# A minibinder against an archaeal PUA domain protein

The target was a PUA domain-containing protein from Archaea. Its site combined short helices, loops and strand residues, with exposed backbone running between nonpolar side chains. Every structure and binding effect described here was inferred by computation, not observed.

Target sequence: MAQFNLRRRHPVNKREARTLNAALAEAHGLEFSYRPGEVELAQSPTGQALLRDGRVIAFERGDRWHLAVRGLLELAPPGGWVQVDMGAVPFLRNGANVMAAGINDVAEAVTKGDLVWVREENHQRPLAVGEASMDGAEMVAAARGMAVKTLHHIGDTVWDFGGDD

Starting binder, 83 residues: MSAEQLKALKEVKTKEEFLAVIEEFEVDPENVQPADGSFADKAKKQGVEFNEGYTVLVLDEDGENFYANSFFNKDGKLVPFPI

Predicted structure:
Amino acid sequence: MAQFNLRRRHPVNKREARTLNAALAEAHGLEFSYRPGEVELAQSPTGQALLRDGRVIAFERGDRWHLAVRGLLELAPPGGWVQVDMGAVPFLRNGANVMAAGINDVAEAVTKGDLVWVREENHQRPLAVGEASMDGAEMVAAARGMAVKTLHHIGDTVWDFGGDD
Amino acid sequence: MSAEQLKALKEVKTKEEFLAVIEEFEVDPENVQPADGSFADKAKKQGVEFNEGYTVLVLDEDGENFYANSFFNKDGKLVPFPI
């Protein structure tokens, strides 16, 4: 995995706050009110990153924003999730793509191409964020095949960024 | 995960051979899990009859991590799992 480096890290101004809050609201169906001075923006090799207290809480890929796992721990959206059996958790911690075999539930309206977050079945804790490779109904029904291509996971370099201070 | 390990796993025909590969290559126990819950239920819905199974973290041809199932019948022989 490529090293996660940030450039042009700067405090969010008022216009940037409006834009990112709107993009996150569209992504998650919730209202977001990050203020200038609370958060910073930066550029990563794969898109923009949003930071609070030195940790990555959201990221942008292909002009789409999504909460990172640390952001999802603070605010769990009601939709856009894929739920996996506990047996899949060790694999996801190692950055595995999510295979349909381990999926037991999916949020309403998930479709192929969506950014989705992946949660475990017991406490619904976030494990990863990725792009859906199947519609949600197919994810639940299928016994095999890749359901989510993992973009970011608990324990990766995005998650670990800023942790050694 | 090495190409040698993946090749060995692809050639397994029995539970004994599967477990021997896991031991010989010192596969991290975290990367081998019982195939129960959703893994087992979905295989049964596809008509697979088995006694037990394992899910293993593997590499695809592009070097990406994923996980795959191996199911064994009551005689310890690998059950074909249809696409």

Each variant was made from the running best and compared with it.

## Binder strand 3

With N65L, predicted affinity fell sharply. Binder N65 had hydrogen-bonded to the backbone of target N94, touched A96 and paired backbone to backbone with N97. The variant had no reliable pose, but leucine's side chain cannot hydrogen-bond, a likely cause.

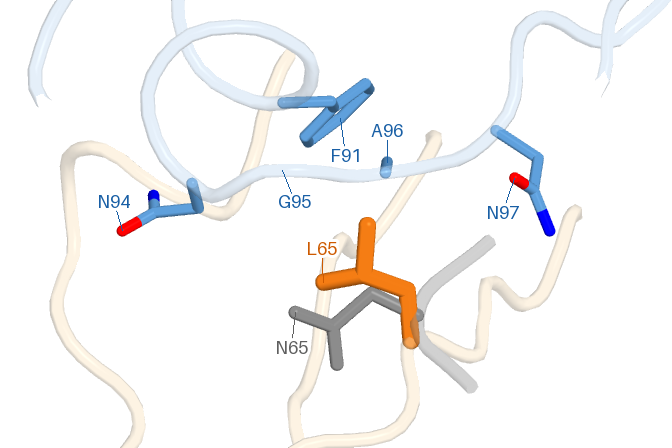
N65L laid onto the earlier pose near target N94, A96 and N97, with the old side chain gray, the new one orange and target residues blue. Each close-up shows one of several predicted models, with close polar atoms joined by dashes; the text goes by what most predictions agree on, which may be fewer bonds.

E64R with Y67Q was predicted to impair binding. Binder E64 had bonded to target N97 and formed a salt bridge with K149, while Y67 lay against F91, A96, V98 and M99 and bonded to the M99 backbone. Placement became uncertain, and either charge reversal or loss of the ring could have been responsible.

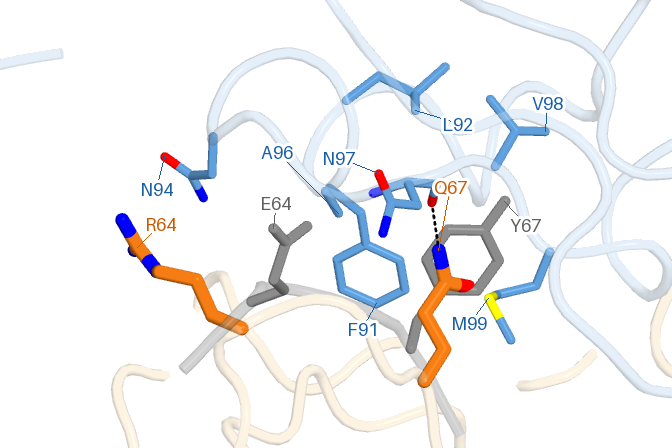
Y67Q and E64R with target F91, A96, N97, V98 and M99.

N65Q raised predicted affinity greatly and became the running best. Glutamine kept asparagine's contacts with target N94, A96 and N97. Elsewhere, binder S38 gained hydrogen bonds to target D85 and N104 and left G102. The longer amide may have let the binder settle better, though its own contacts did not explain the gain.

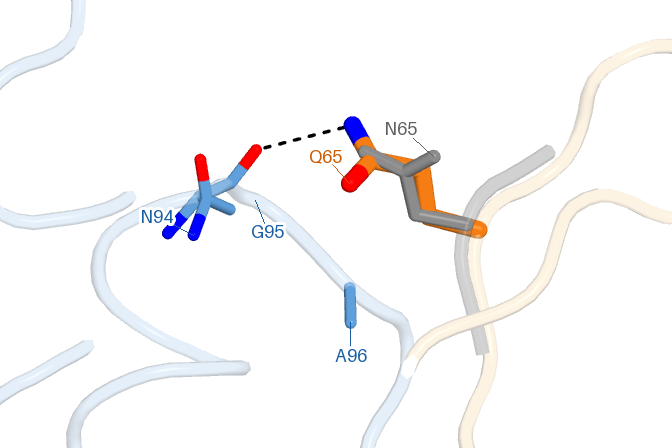
N65Q beside target N94, G95 and A96.

## Binder strand 2 and helix 3

The calculation strongly disfavored T55R. Binder T55, on strand 2, had rested against target F91. No dependable pose emerged with arginine, which was probably too long and too charged for this spot beside an aromatic ring.

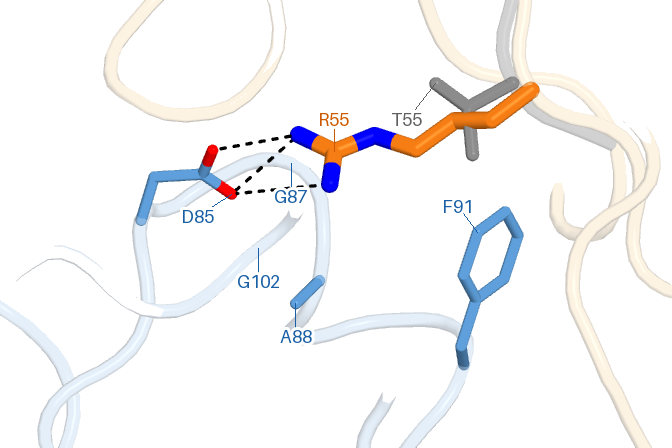
T55R near target D85, A88 and F91.

Predicted affinity decreased steeply with K42I and Q46I, both in helix 3. Binder K42 had donated hydrogen bonds to the backbone of target A100, I103, M139, V140 and A142, while Q46 touched A143. The complex could not be modelled with confidence. Losing lysine's amine was the likelier cause, though the mutations were not separated.

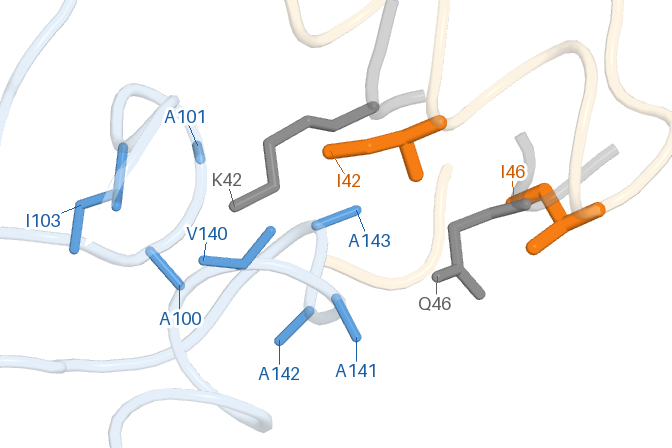
K42I and Q46I laid onto the earlier pose near target A100, I103, V140 and A143.

T55V with P82N was predicted to stabilize the complex, and both were carried forward. Binder V55 met target F91 as threonine had, with a methyl replacing the hydroxyl, which plausibly suited the ring better. In the binder's tail, P82 had grazed target R144, whereas N82 made no lasting contact. Neither mutation could be credited alone.

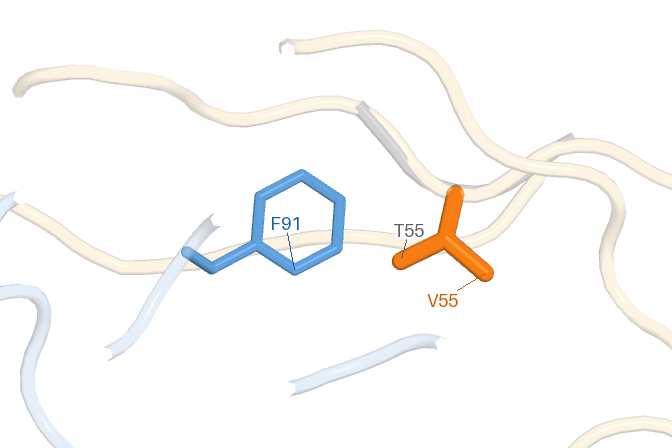
T55V against target F91.

## The rim of the interface

E64Q with N69G left predicted affinity about level, so the running best stayed. Binder Q64 kept the hydrogen bond to target N97 but lost the K149 salt bridge. N69 had only brushed target A101, A143 and R144, and glycine gave that up. The salt bridge appeared dispensable, unless small shifts elsewhere compensated.

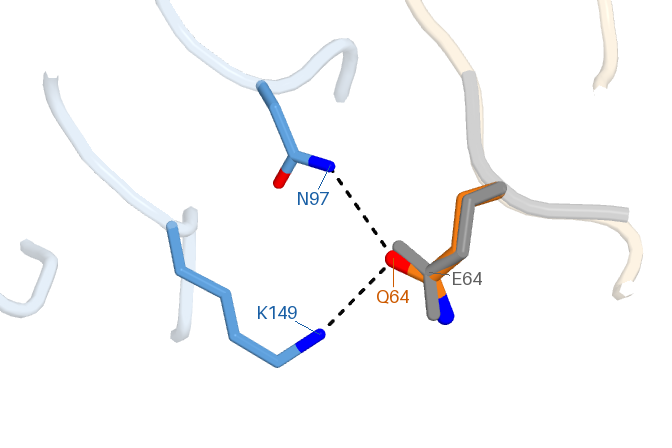
E64Q with target N97 and K149.

Together, D36E, F66L and I83F were disfavored by the calculation. Binder D36 had sat near the like-charged target D85, which E36 scarcely reached. L66 lost phenylalanine's contact with target M99, while F83 newly met A101 and A143. Binder S38 also lost its side-chain bonds to target D85 and N104. These losses may have outweighed the new packing.

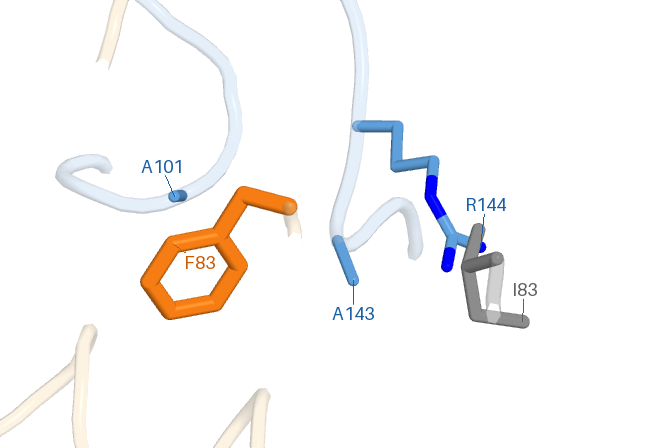
I83F near target A101, A143 and R144, with the old binder laid onto the new pose.

## Helix 3 and the binder's sheet

S38P with E64D was predicted to destabilize the complex severely. Binder S38 had bonded to target D85 through both backbone and side chain, and to N104. Proline, with neither a backbone NH nor a hydroxyl, merely touched D85 and G102. Binder D64 kept the salt bridge to target K149 but lost N97. Proline seemed the likelier culprit.

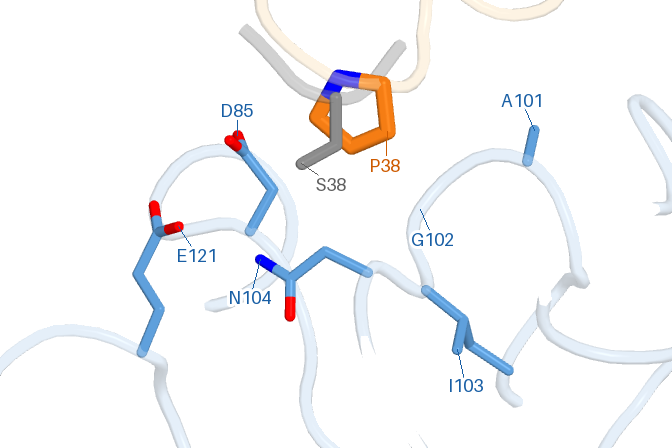
S38P near target D85, G102 and N104.

Predicted affinity fell far with F39R and V55A. Binder F39 had nestled against target D85, G87, A88, A101 and G102, and V55 against F91. The variant's position was unresolved. Arginine probably suited that largely nonpolar surface poorly, and alanine may have been too short to reach the ring.

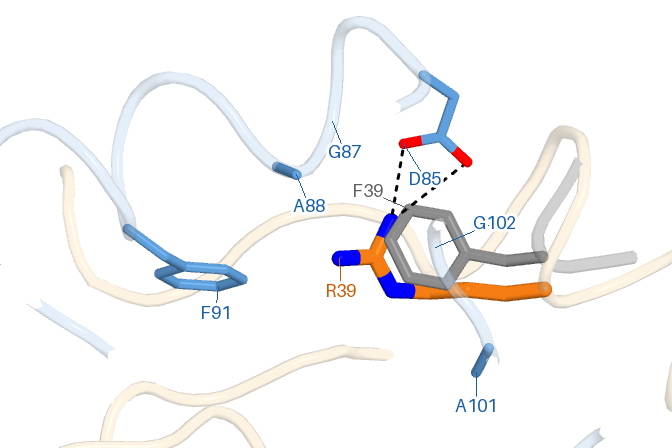
F39R near target G87, A88, A101 and G102.

S38Y with V56E was predicted to impair binding badly, and no trustworthy pose was found. Tyrosine may have been too bulky for serine's place by target D85 and N104. Binder V56 had hardly contacted target F91, so any harm from glutamate may have come through the binder's own fold.

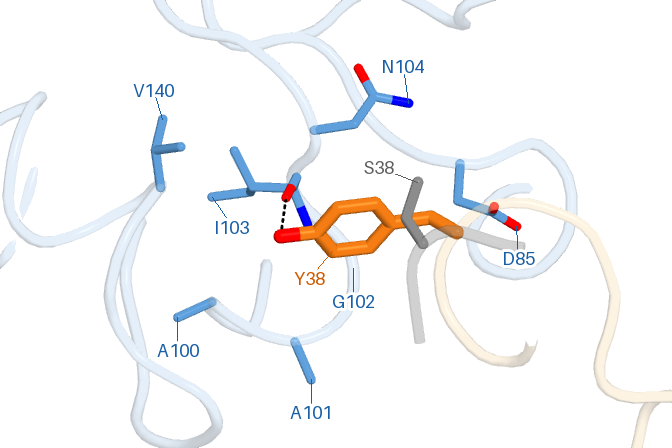
S38Y near target D85, G102 and N104.

## The binder's periphery

Predicted affinity increased with Q5F, D41S and I83F, which all joined the running best. Binder positions 5 and 41, in helices 1 and 3, made no stable target contact before or after. F83 just grazed target R144, where isoleucine had made no lasting contact. Binder D36 no longer crowded the like charge of target D85, but S38 lost its bond to N104. The contacts offered no clear explanation, and I83F had also appeared in a disfavored variant.

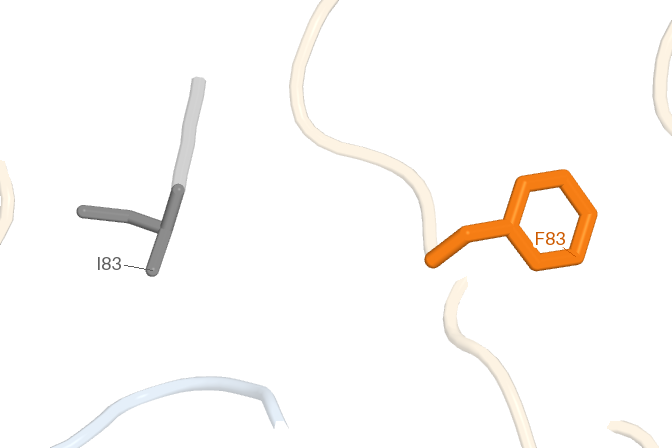
I83F with the old binder laid onto the new pose and no target residue close enough to draw.

E64N with N69V made little difference to predicted affinity and was not kept. Binder N64 lost both the salt bridge to target K149 and the hydrogen bond to N97, which it now only skimmed. V69, like asparagine, brushed target A101. Both positions again looked tolerant.

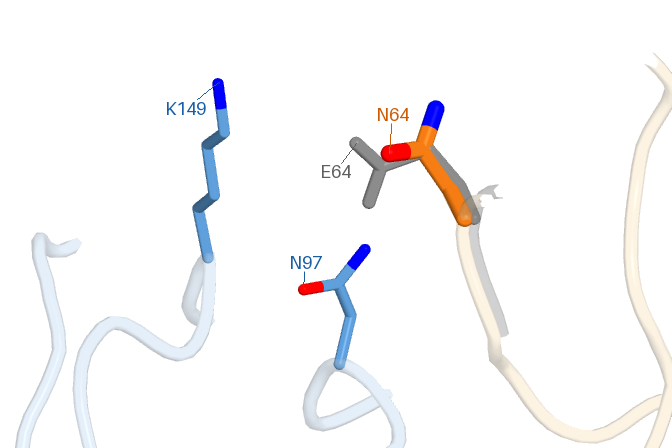
E64N with target N97 and K149.

## Contacts around target F91 and A101

The combination of F39Y, K42L and L57E lowered predicted affinity drastically. It added a hydroxyl to the ring beside target A101 and G102, removed the amine that bonded to the target backbone, and placed a charge where binder L57 had met target F91 and N94. Without a credible pose, the blame could not be divided.

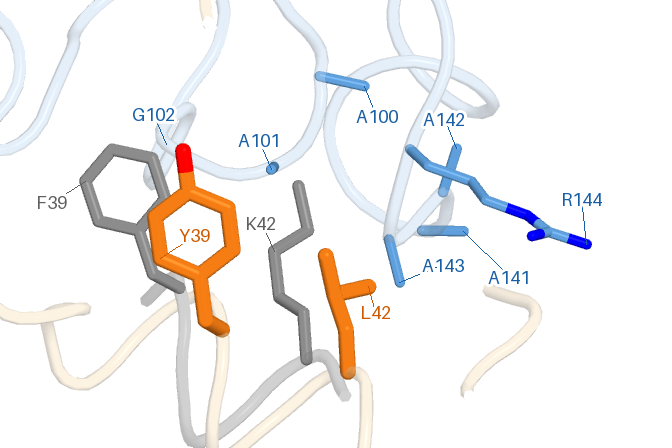
K42L and F39Y laid onto the earlier pose near target A100, A101, G102 and A143.

K42A alone was strongly disfavored by the calculation. Alanine still touched target A101 and A143, but all of lysine's hydrogen bonds to the target backbone vanished. This pointed to the amine, held among carbonyl oxygens, as an anchor, consistent with the isoleucine and leucine variants.

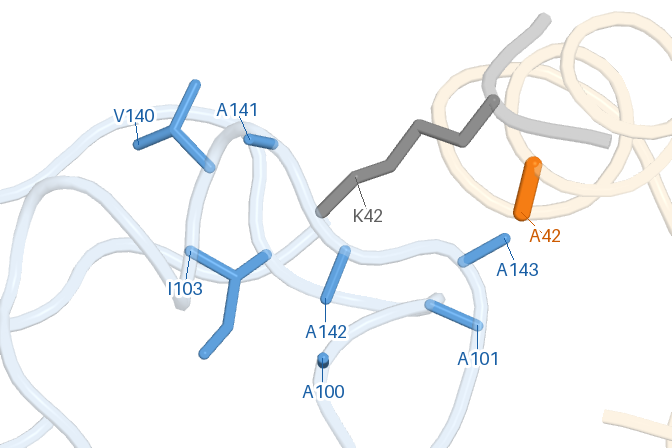
K42A near target A100, A101, I103, V140, A142 and A143.

E30P, Y67H and N69L brought a large decrease in predicted affinity and left the pose in doubt. Binder E30 had been in only slight contact with target P90 and F91, as had N69 with A101 and A143. Y67 had been far more engaged, so histidine's smaller, more polar ring was the main suspect, although proline could also have distorted its loop.

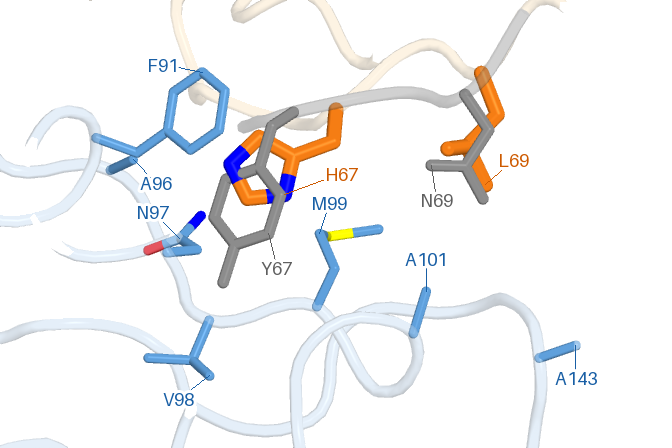
Y67H and N69L near target F91, V98, M99, A101 and A143.

## What this target wants

The overall best design carried Q5F, D41S, T55V, N65Q, P82N and I83F. Its modelled interface was confident, and it was predicted to bind far better than the start.

Final sequence: MSAEFLKALKEVKTKEEFLAVIEEFEVDPENVQPADGSFASKAKKQGVEFNEGYVVLVLDEDGEQFYANSFFNKDGKLVPFNF

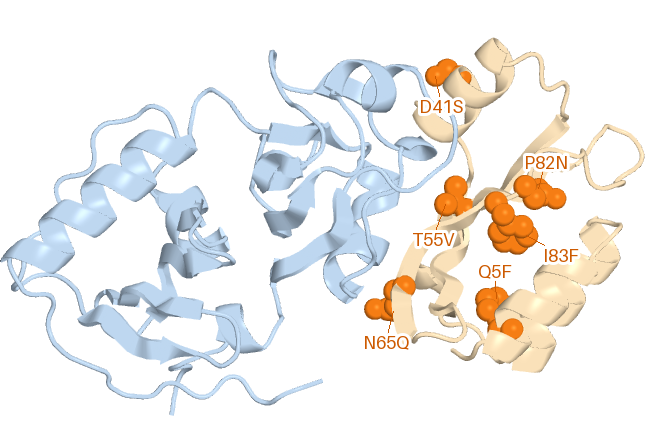
The final complex, with the target pale blue, the binder pale orange and side chains that differ from the start as orange spheres.

The predictions favored a binder that satisfied the target's exposed backbone, above all with lysine at position 42 and an amide at 65, preferably glutamine. They also favored a compact side chain such as valine at 55, against target F91. On evidence from combined mutations only, they supported keeping binder S38 by target D85, F39 against the alanine and glycine patch, L57 by F91, and Y67 and F66 along M99. Binder positions 64 and 69 appeared more forgiving.

The predictions argued against nonpolar replacements at binder positions 42 and 65 and against arginine at 55. Less certainly, they disfavored charges at 39, 56 or 57, proline or bulk at 38, and smaller polar residues at 67.